# Side-chain replacements in a minibinder against a putative bacterial transcriptional regulator

The target was a putative transcriptional regulator from bacteria.

Target sequence: MVRNFPEPEIFTLNCPTQQVLDIIGNKWSVIVLYCLAYGSKRYTQIQRRIEGISQKVLTQTLRNLERNGLIERKTNLQSSVGIEYSLTVLGESLIETLLEIADWSRVNFEEVCTARDLYDENN

Starting binder sequence: SDEETSDIIDELIRKAVYVSDQGVDLLEAVGDDKEKRKEIIEEYDPKIKAYLNAADYLDRELYQ

In silico complex, binder last:
């Protein structure tokens, strides 16, 4: 298949695409962003929603996403009690792209598993 | 070391989260009582801010 748009500038070290991939190339970063796409949540709500994430990994993931402007901490108007995390406008703009990965996975994962099983059987 | 500083930042955030969740539970228990809600916020808010401000300060120093 030949693409009908220009080849992206992704093969140069430290290009914008590679830097963004460093931010979201960890599955936990993407899973946390998916979680917050369905509304702001407190830390413990995020942890309970995401099976298998440790407090250490969740905290580091949230810090990295916040540092890169994809999420923010929000409070109610009166205090820091009840701190929630939410997507920023920048984070919202990325979600549509990330949801395409989830949809591709839902549709194609059985074929991926079949291919892997055949590879493992023949090697 | 940077790794030790990052572990301290993580711990401060977890402490802030723990205190914040306790405050939420108390606010839910007292409902719409404005004076009791004010007392809870005045006790818990400074603790949460102290942990978060310390974490944010160390995070800035880590990337300076």
């Amino acid at each position: 298949m030949v693409r009908n748009f220009p080849e992206p500038e992704i093969f140069t070290l430290n290009c914008p695409t590679q830097q963004v991939l460093d931010i979201i190339g960890n599955k936990w970063s993407v899973i946390v962003l998916y979680c917050l796409a369905y509304g702001s949540k407190r830390y413990t709500q995020i942890q309970r929603r995401i099976e298998g994430i440790s407090q250490k990994v969740l905290t580091q993931t949230l810090r990295n996403l916040e540092r890169n402007g994809l999420i923010e901490r929000k409070t109610n108007l009166q205090s820091s009690v009840g701190i929630e995390y939410s997507l920023t406008v920048l984070g919202e703009s990325l979600i549509e792209t990330l949801l395409e990965i989830a949809d591709w996975s839902r549709v194609n994962f059985e074929e991926v598993c079949t291919a892997r099983d055949l590879y493992d059987e023949n090697n | 070391s940077d790794e030790e500083t990052s572990d301290i930042i993580d711990e401060l955030i977890r402490k802030a989260v723990y205190v914040s969740d306790q405050g939420v539970d108390l606010l839910e228990a007292v409902g719409d009582d404005k004076e009791k809600r004010k007392e809870i916020i005045e006790e818990y808010d400074p603790k949460i801010k102290a942990y978060l401000n310390a974490a944010d300060y160390l995070d800035r120093e880590l990337y300076q």

All structures and all effects on binding described here were computed predictions, not measurements.

## Trial 1: L27G and D56P

In the starting binder, Leu27 on the first helix rested against target Val81, and Asp56 on the second helix formed a salt bridge with target Arg73. Together, L27G and D56P were strongly disfavored by the calculation, so the starting design remained the incumbent, the best so far.

The variant could not be placed reliably on the target. Glycine and proline both tend to destabilize helices, so damage to the fold may have compounded the loss of the original side chains.

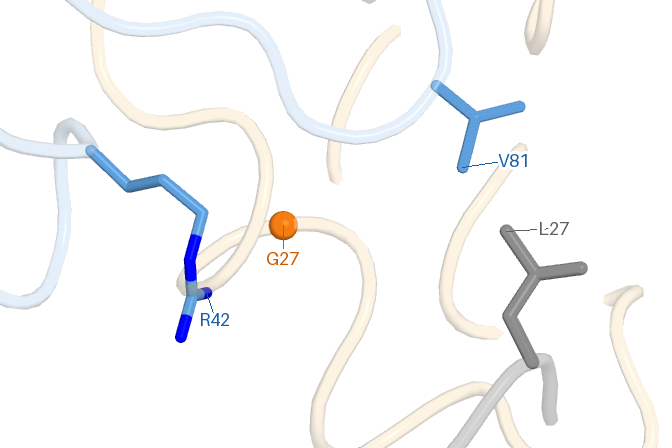
L27G near target Arg42 and Val81, with the variant laid onto the incumbent's pose, the old side chain gray, the new one orange and target residues blue. Each close-up shows one of several predicted models, with close polar atoms joined by dashes; the text follows the consensus of the predictions, so the two can differ.

## Trial 2: S6I and I13Y

S6I replaced a first-helix serine that hydrogen-bonded to target Arg63, and I13Y replaced an isoleucine lying against target Thr59 and Arg63. The pair was expected to hurt binding and was dropped.

Binder Ile6 only grazed target Gln60 and Arg63, while binder Tyr13 kept the packing with that arginine but lost the threonine. Either the missing hydrogen bonds or the bulky ring could have been responsible.

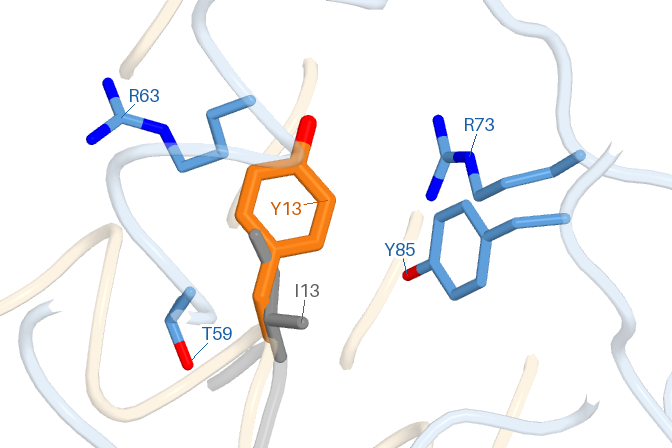
I13Y with target Thr59, Arg63, Arg73 and Tyr85.

## Trial 3: D10E and L52E

Binder Asp10 touched target Thr59, hydrogen-bonded to Gln60 and formed a salt bridge with Arg63, whereas binder Leu52 scarcely reached target Arg73 and Ile83. With D10E and L52E, predicted binding was essentially unchanged, and the incumbent stayed.

Binder Glu10 preserved the aspartate's partners, and binder Glu52 gained a salt bridge to target Arg73 and a hydrogen bond to Thr75. However, the pose shifted, and binder Ser6, Ser20 and Asp45 lost hydrogen bonds. Gains and losses plausibly cancelled.

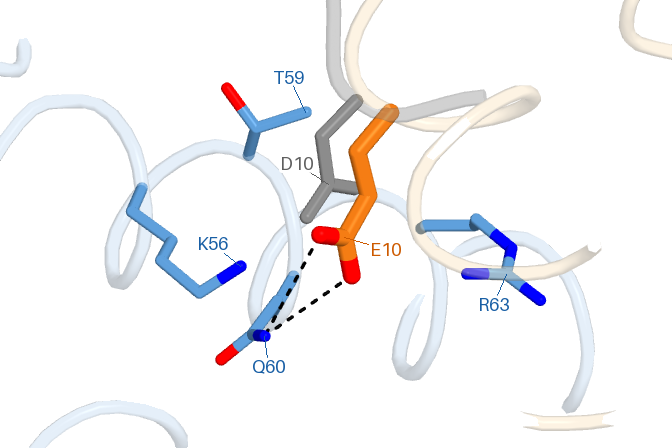
D10E with target Lys56, Thr59, Gln60 and Arg63.

## Trial 4: D21R and D45S

D21R removed a first-helix aspartate that paired with target Arg42 and hydrogen-bonded to Thr44. D45S removed a second-helix aspartate that touched target Ser79 and bonded to the backbone of Ser80. The calculation heavily disfavored the combination, which was discarded.

No dependable pose emerged. An arginine facing target Arg42 may have been repelled, although the shorter side chain at binder position 45 could also have contributed.

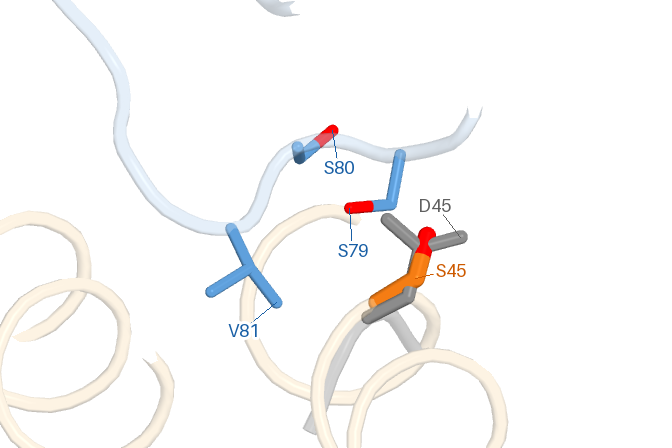
D45S near target Ser79, Ser80 and Val81, with the variant laid onto the incumbent's pose.

## Trial 5: D10H and D56L

D10H and D56L took away the binder aspartates that formed salt bridges with target Arg63 and Arg73, respectively. These replacements were expected to hurt, and the incumbent stood.

Binder His10 still lay against target Thr59, Gln60 and Arg63 and hydrogen-bonded to the last, but binder Leu56 found no lasting partner. Removing negative charge opposite these arginines was a likely cost, though neither replacement was tested alone.

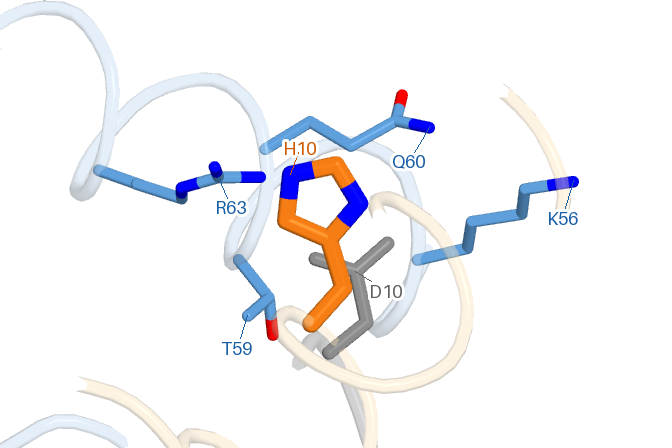
D10H with target Lys56, Thr59, Gln60 and Arg63.

## Trial 6: I9V and I13T

Binder Ile9 and Ile13 both leaned on target Arg63, and Ile13 also met target Thr59. Shrinking them through I9V and I13T was neither favored nor disfavored by the calculation, so the isoleucines were retained.

Binder Val9 still reached target Arg63, while binder Thr13 merely brushed target Arg73 and Tyr85. New hydrogen bonds from binder Tyr18 to target Gln47 and Gln55 may have offset the reduced packing.

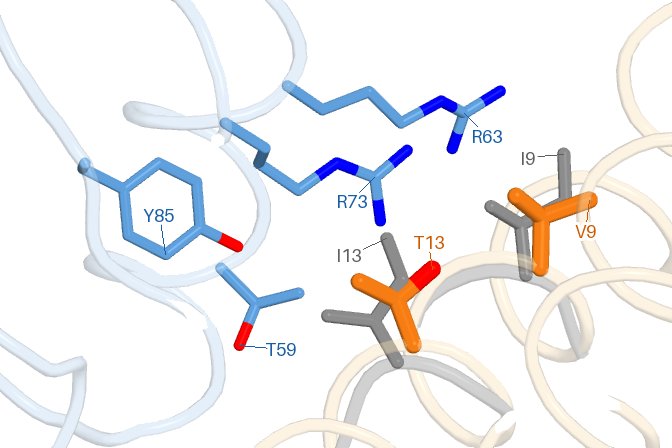
I13T and I9V with target Thr59, Arg63, Arg73 and Tyr85.

## Trial 7: I9R and D10S

I9R and D10S altered neighbors that both engaged target Arg63, the isoleucine by packing and the aspartate by a salt bridge. The change was expected to hurt severely and was not kept.

The prediction gave no trustworthy arrangement of the complex. Adding a positive charge while removing a negative one probably made this stretch of helix a poor partner for the target's arginine.

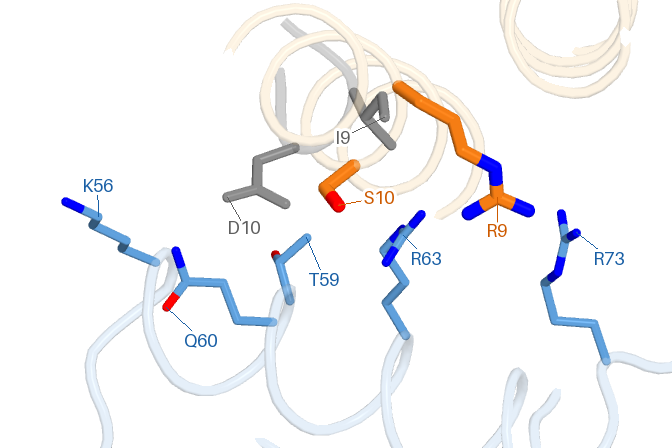
D10S and I9R with target Lys56, Thr59, Gln60, Arg63 and Arg73.

## Trial 8: S6P

Binder Ser6 hydrogen-bonded to target Arg63 through both its side chain and its backbone. Its replacement, S6P, was disfavored by the calculation, leaving the incumbent in place.

Binder Pro6 made only glancing contact with that arginine, and binder Tyr63 came away from target Arg67. Proline, like the isoleucine of trial 2, lacks a hydroxyl group, which suggested that the serine's hydrogen bonding mattered.

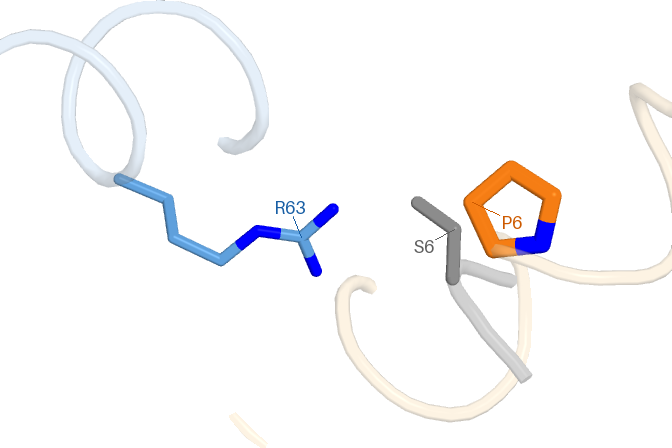
S6P with target Arg63.

## Trial 9: R14V

R14V exchanged a long, charged first-helix side chain, which lay against target Gln55, for a short hydrophobic one. The calculation favored it, and this variant became the incumbent.

Binder Val14 nestled against both target Gln55 and Thr59. Binder Tyr18 gained hydrogen bonds to target Gln47 and Gln55, while binder Asp10 lost its bond to target Gln60. A compact residue may have let the helix settle better, and removing a positive charge near target Lys56 may also have helped.

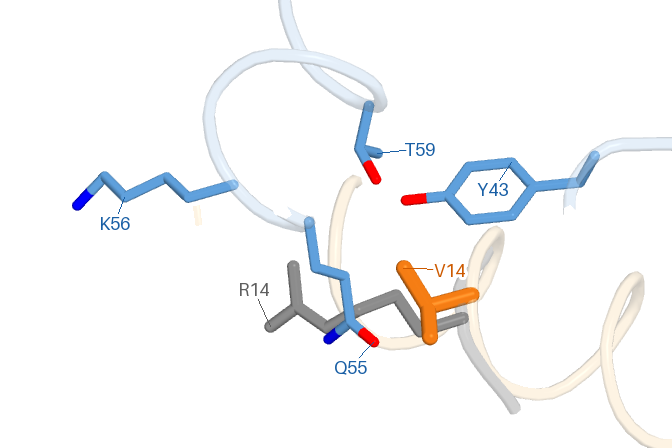
R14V with target Tyr43, Gln55, Lys56 and Thr59.

## Trial 10: D10N and Y63H

In the new incumbent, binder Asp10 touched target Thr59 and paired with Arg63, and binder Tyr63, at the end of the second helix, rested on target Arg67. D10N and Y63H together were expected to help, and both were carried forward.

Binder Asn10 traded the salt bridge for a hydrogen bond, His63 kept the tyrosine's contact, and binder Ser6 gained a hydrogen bond to target Gln60. Credit could not be divided, but a charge at position 10 appeared dispensable.

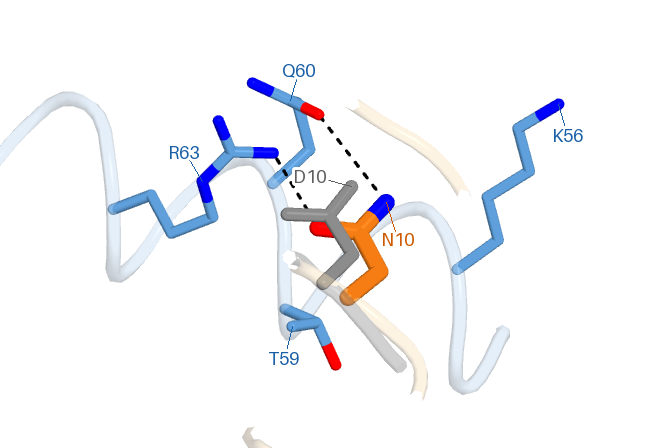
D10N with target Lys56, Thr59, Gln60 and Arg63.

## Trial 11: D7M and D45V

Binder Asp7 hardly touched target Lys56, whereas binder Asp45 met target Ser79 and hydrogen-bonded to the backbone and side chain of Ser80. The pair D7M and D45V was strongly disfavored and was set aside.

Binder Met7 had no stable contact, and binder Val45 lay against target Leu77 instead. Binder Asp21 also lost its bond to target Thr44. Valine's side chain cannot hydrogen-bond to the target's serine-bearing loop, a plausible cause that this pair did not isolate.

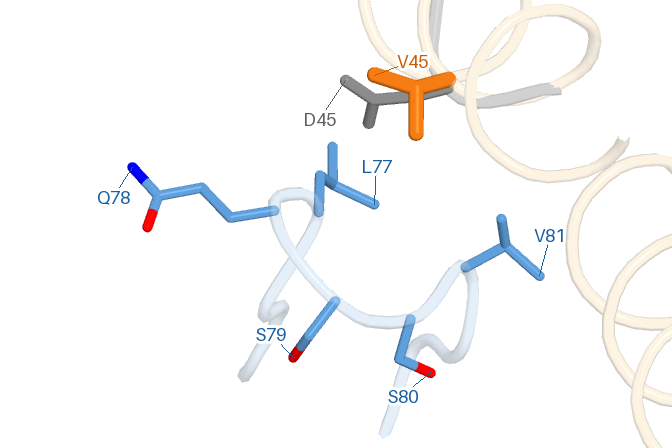
D45V with target Leu77, Gln78, Ser79, Ser80 and Val81.

## Trial 12: H63E

H63E put a negative charge where the binder's histidine had rested against target Arg67. This replacement was expected to hurt, so histidine stayed.

Binder Glu63 did form a salt bridge with the arginine. Tyrosine and histidine had both offered a flat ring, which may have been worth more than an ion pair competing with water near the end of a helix.

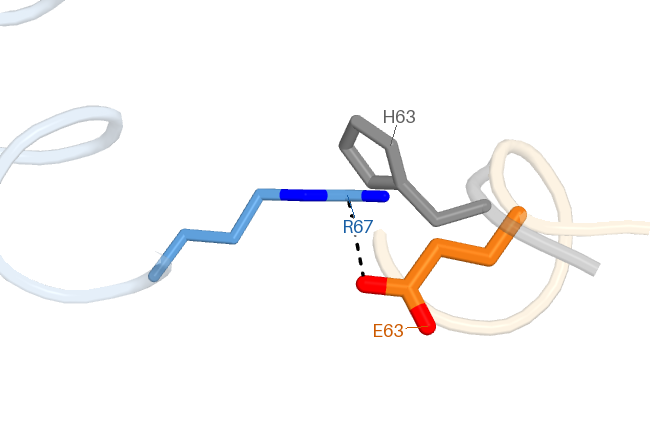
H63E with target Arg67.

## Trial 13: D21G

D21G deleted the binder side chain that formed a salt bridge with target Arg42 and a hydrogen bond with Thr44. The calculation disfavored it, and the incumbent was unchanged.

Binder Gly21 made no persistent contact with the target. The lost polar interactions, glycine's low preference for helices, or both could have accounted for the result.

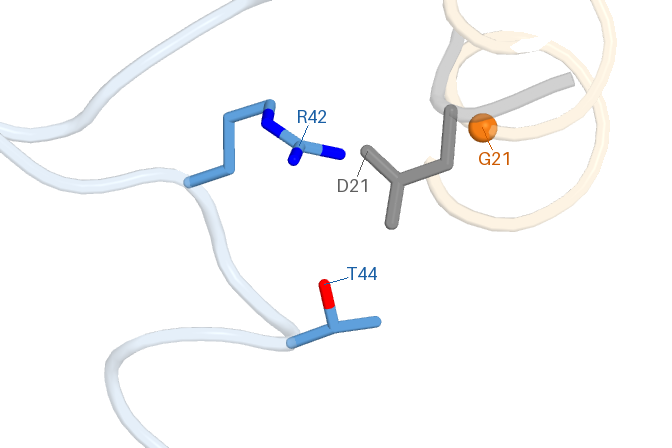
D21G with target Arg42 and Thr44.

## Trial 14: N10D and L27R

N10D restored aspartate where the binder's asparagine touched target Thr59 and bonded to Arg63, and L27R replaced the leucine beside target Val81. Together they were expected to hurt greatly, and neither was adopted.

Binder Asp10 regained its salt bridge, while binder Arg27 bonded to the backbone of target Ser80. Binder Ser20 and Asp45 lost contacts with the same loop. Since earlier incumbents had tolerated Asp10, disturbance of the loop by arginine seemed the likelier main cause, though the reversal may have added to it.

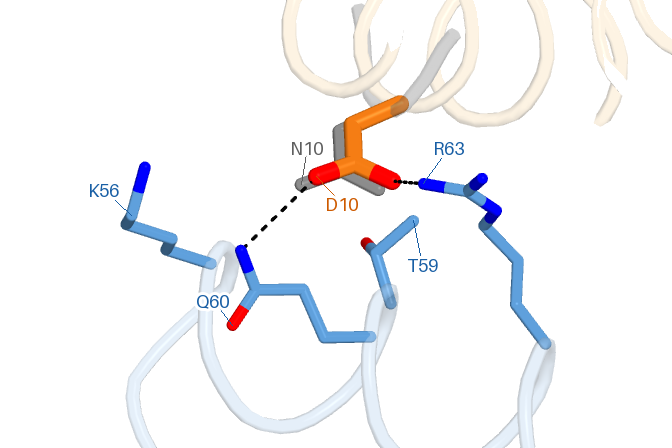
N10D with target Lys56, Thr59, Gln60 and Arg63.

## Trial 15: I13M

I13M placed a longer, more flexible side chain where the binder's isoleucine met target Thr59 and Arg63. It was disfavored by the calculation, and isoleucine remained.

Binder Met13 touched the same residues. Binder Asp7 gained a salt bridge with target Lys56, and binder Ser6 lost its bond to target Gln60. These contacts did not clearly explain the outcome, though the stiffer isoleucine may have fitted better.

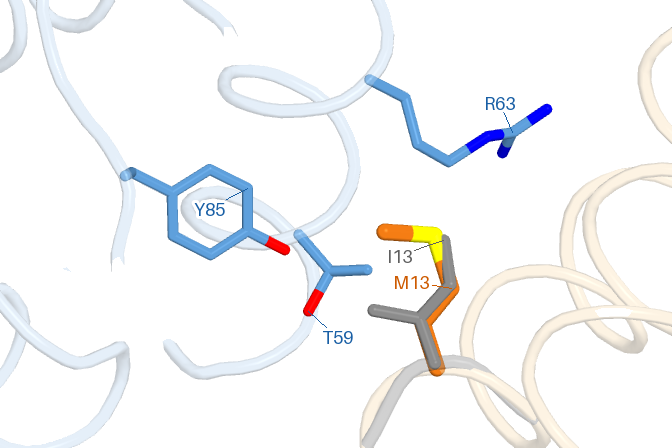
I13M with target Thr59, Arg63 and Tyr85.

## Trial 16: V17I and S20F

Binder Val17 sat against target Tyr43, and binder Ser20 hydrogen-bonded to the backbone of target Gly82 and Ile83. Enlarging both with V17I and S20F was expected to hurt badly, so the incumbent held.

No reliable binding geometry was found. Phenylalanine probably could not fit where serine had approached the target's backbone so closely, although crowding by the isoleucine could not be excluded.

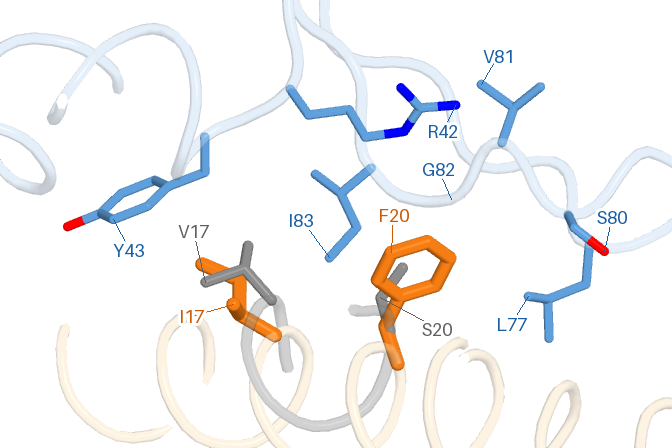
S20F and V17I with target Tyr43, Val81, Gly82, Ile83 and nearby residues.

## Trial 17: D21N and D59E

D21N neutralized the binder aspartate that engaged target Arg42 and Thr44, and D59E lengthened the second-helix aspartate paired with target Arg63. The calculation favored this variant, making it the incumbent.

Binder Asn21 kept the hydrogen bond to target Thr44 without the salt bridge. Binder Glu59 maintained its ion pair, and binder Leu52 came to rest on target Arg73. Glutamate's longer reach may have improved the fit, but the separate effects were unresolved.

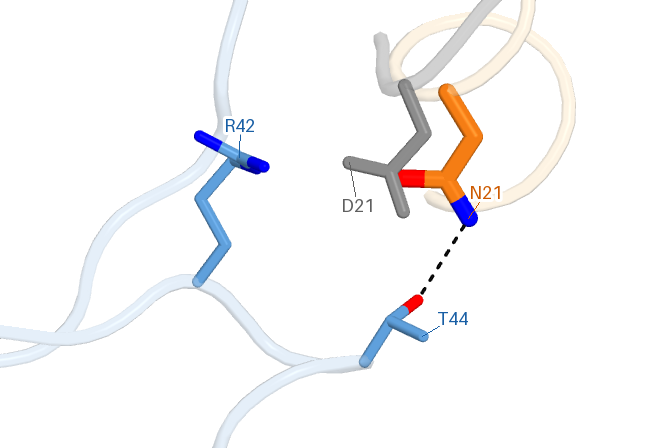
D21N with target Arg42 and Thr44.

## Trial 18: N10Q and E59D

N10Q lengthened the binder amide that touched target Thr59 and bonded to Arg63, while E59D shortened the acid paired with that arginine. The combination was expected to hurt and was not retained.

Binder Gln10 bonded instead to the backbone of target Lys56 and Gln60. Binder Asp59 kept the salt bridge, but binder Asn21 lost its bond to target Thr44. With the functional groups unchanged, side-chain length apparently mattered at one or both positions.

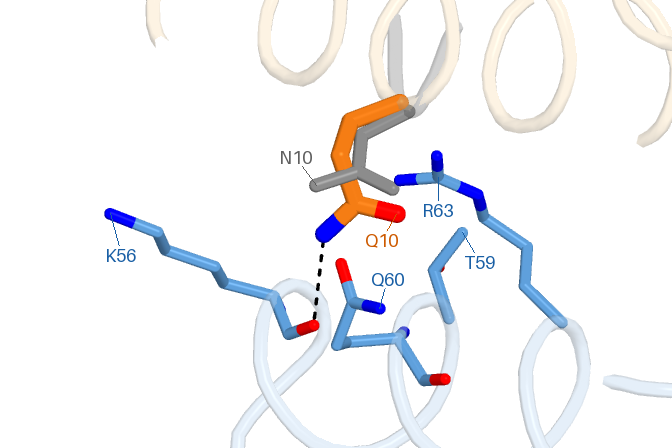
N10Q with target Lys56, Thr59, Gln60 and Arg63.

## The final design and what the target favored

The best design was the incumbent from trial 17, carrying D10N, R14V, D21N, D59E and Y63H. The calculation favored it strongly over the start and modelled its interface with confidence.

Final binder sequence: SDEETSDIINELIVKAVYVSNQGVDLLEAVGDDKEKRKEIIEEYDPKIKAYLNAADYLERELHQ

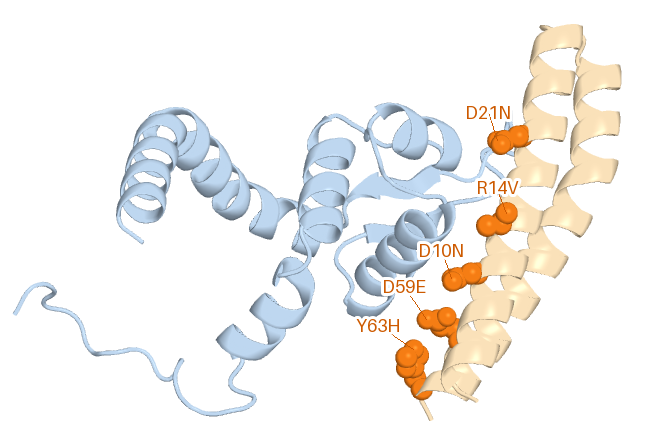
The whole final complex, with the target pale blue, the binder pale orange and side chains that differ from the start as orange spheres.

The predictions favored a binder that surrounded target Arg63, with hydrogen bonds from binder Ser6 and Asn10, branched hydrophobic side chains at positions 9 and 13, and an acid at 59, glutamate in the best design. Nearby, they favored a compact valine at binder position 14 against target Gln55, and a ring at binder position 63 against target Arg67. Binder Asp56 paired with target Arg73, though it was never varied alone.

Toward the target's loops, the favored binder offered a small hydrogen-bonding serine at position 20 and a polar partner for target Thr44 at 21, where no charge was required. Binder Val17 met target Tyr43, while binder Val24, Ile41, Tyr44 and Ile48 gave target Val81 a hydrophobic surface. Binder Leu27 and Asp45 seemed worth keeping, since every pair that altered either was strongly disfavored.

The predictions argued against proline or glycine at the helical contact positions tested, and against longer or bulkier residues at 13. On the evidence of paired replacements, they also argued against bulk at 20 and arginine at 9, 21 or 27. Although this surface was rich in arginine, an added salt bridge did not by itself improve predicted binding, and well-fitted neutral side chains were often favored.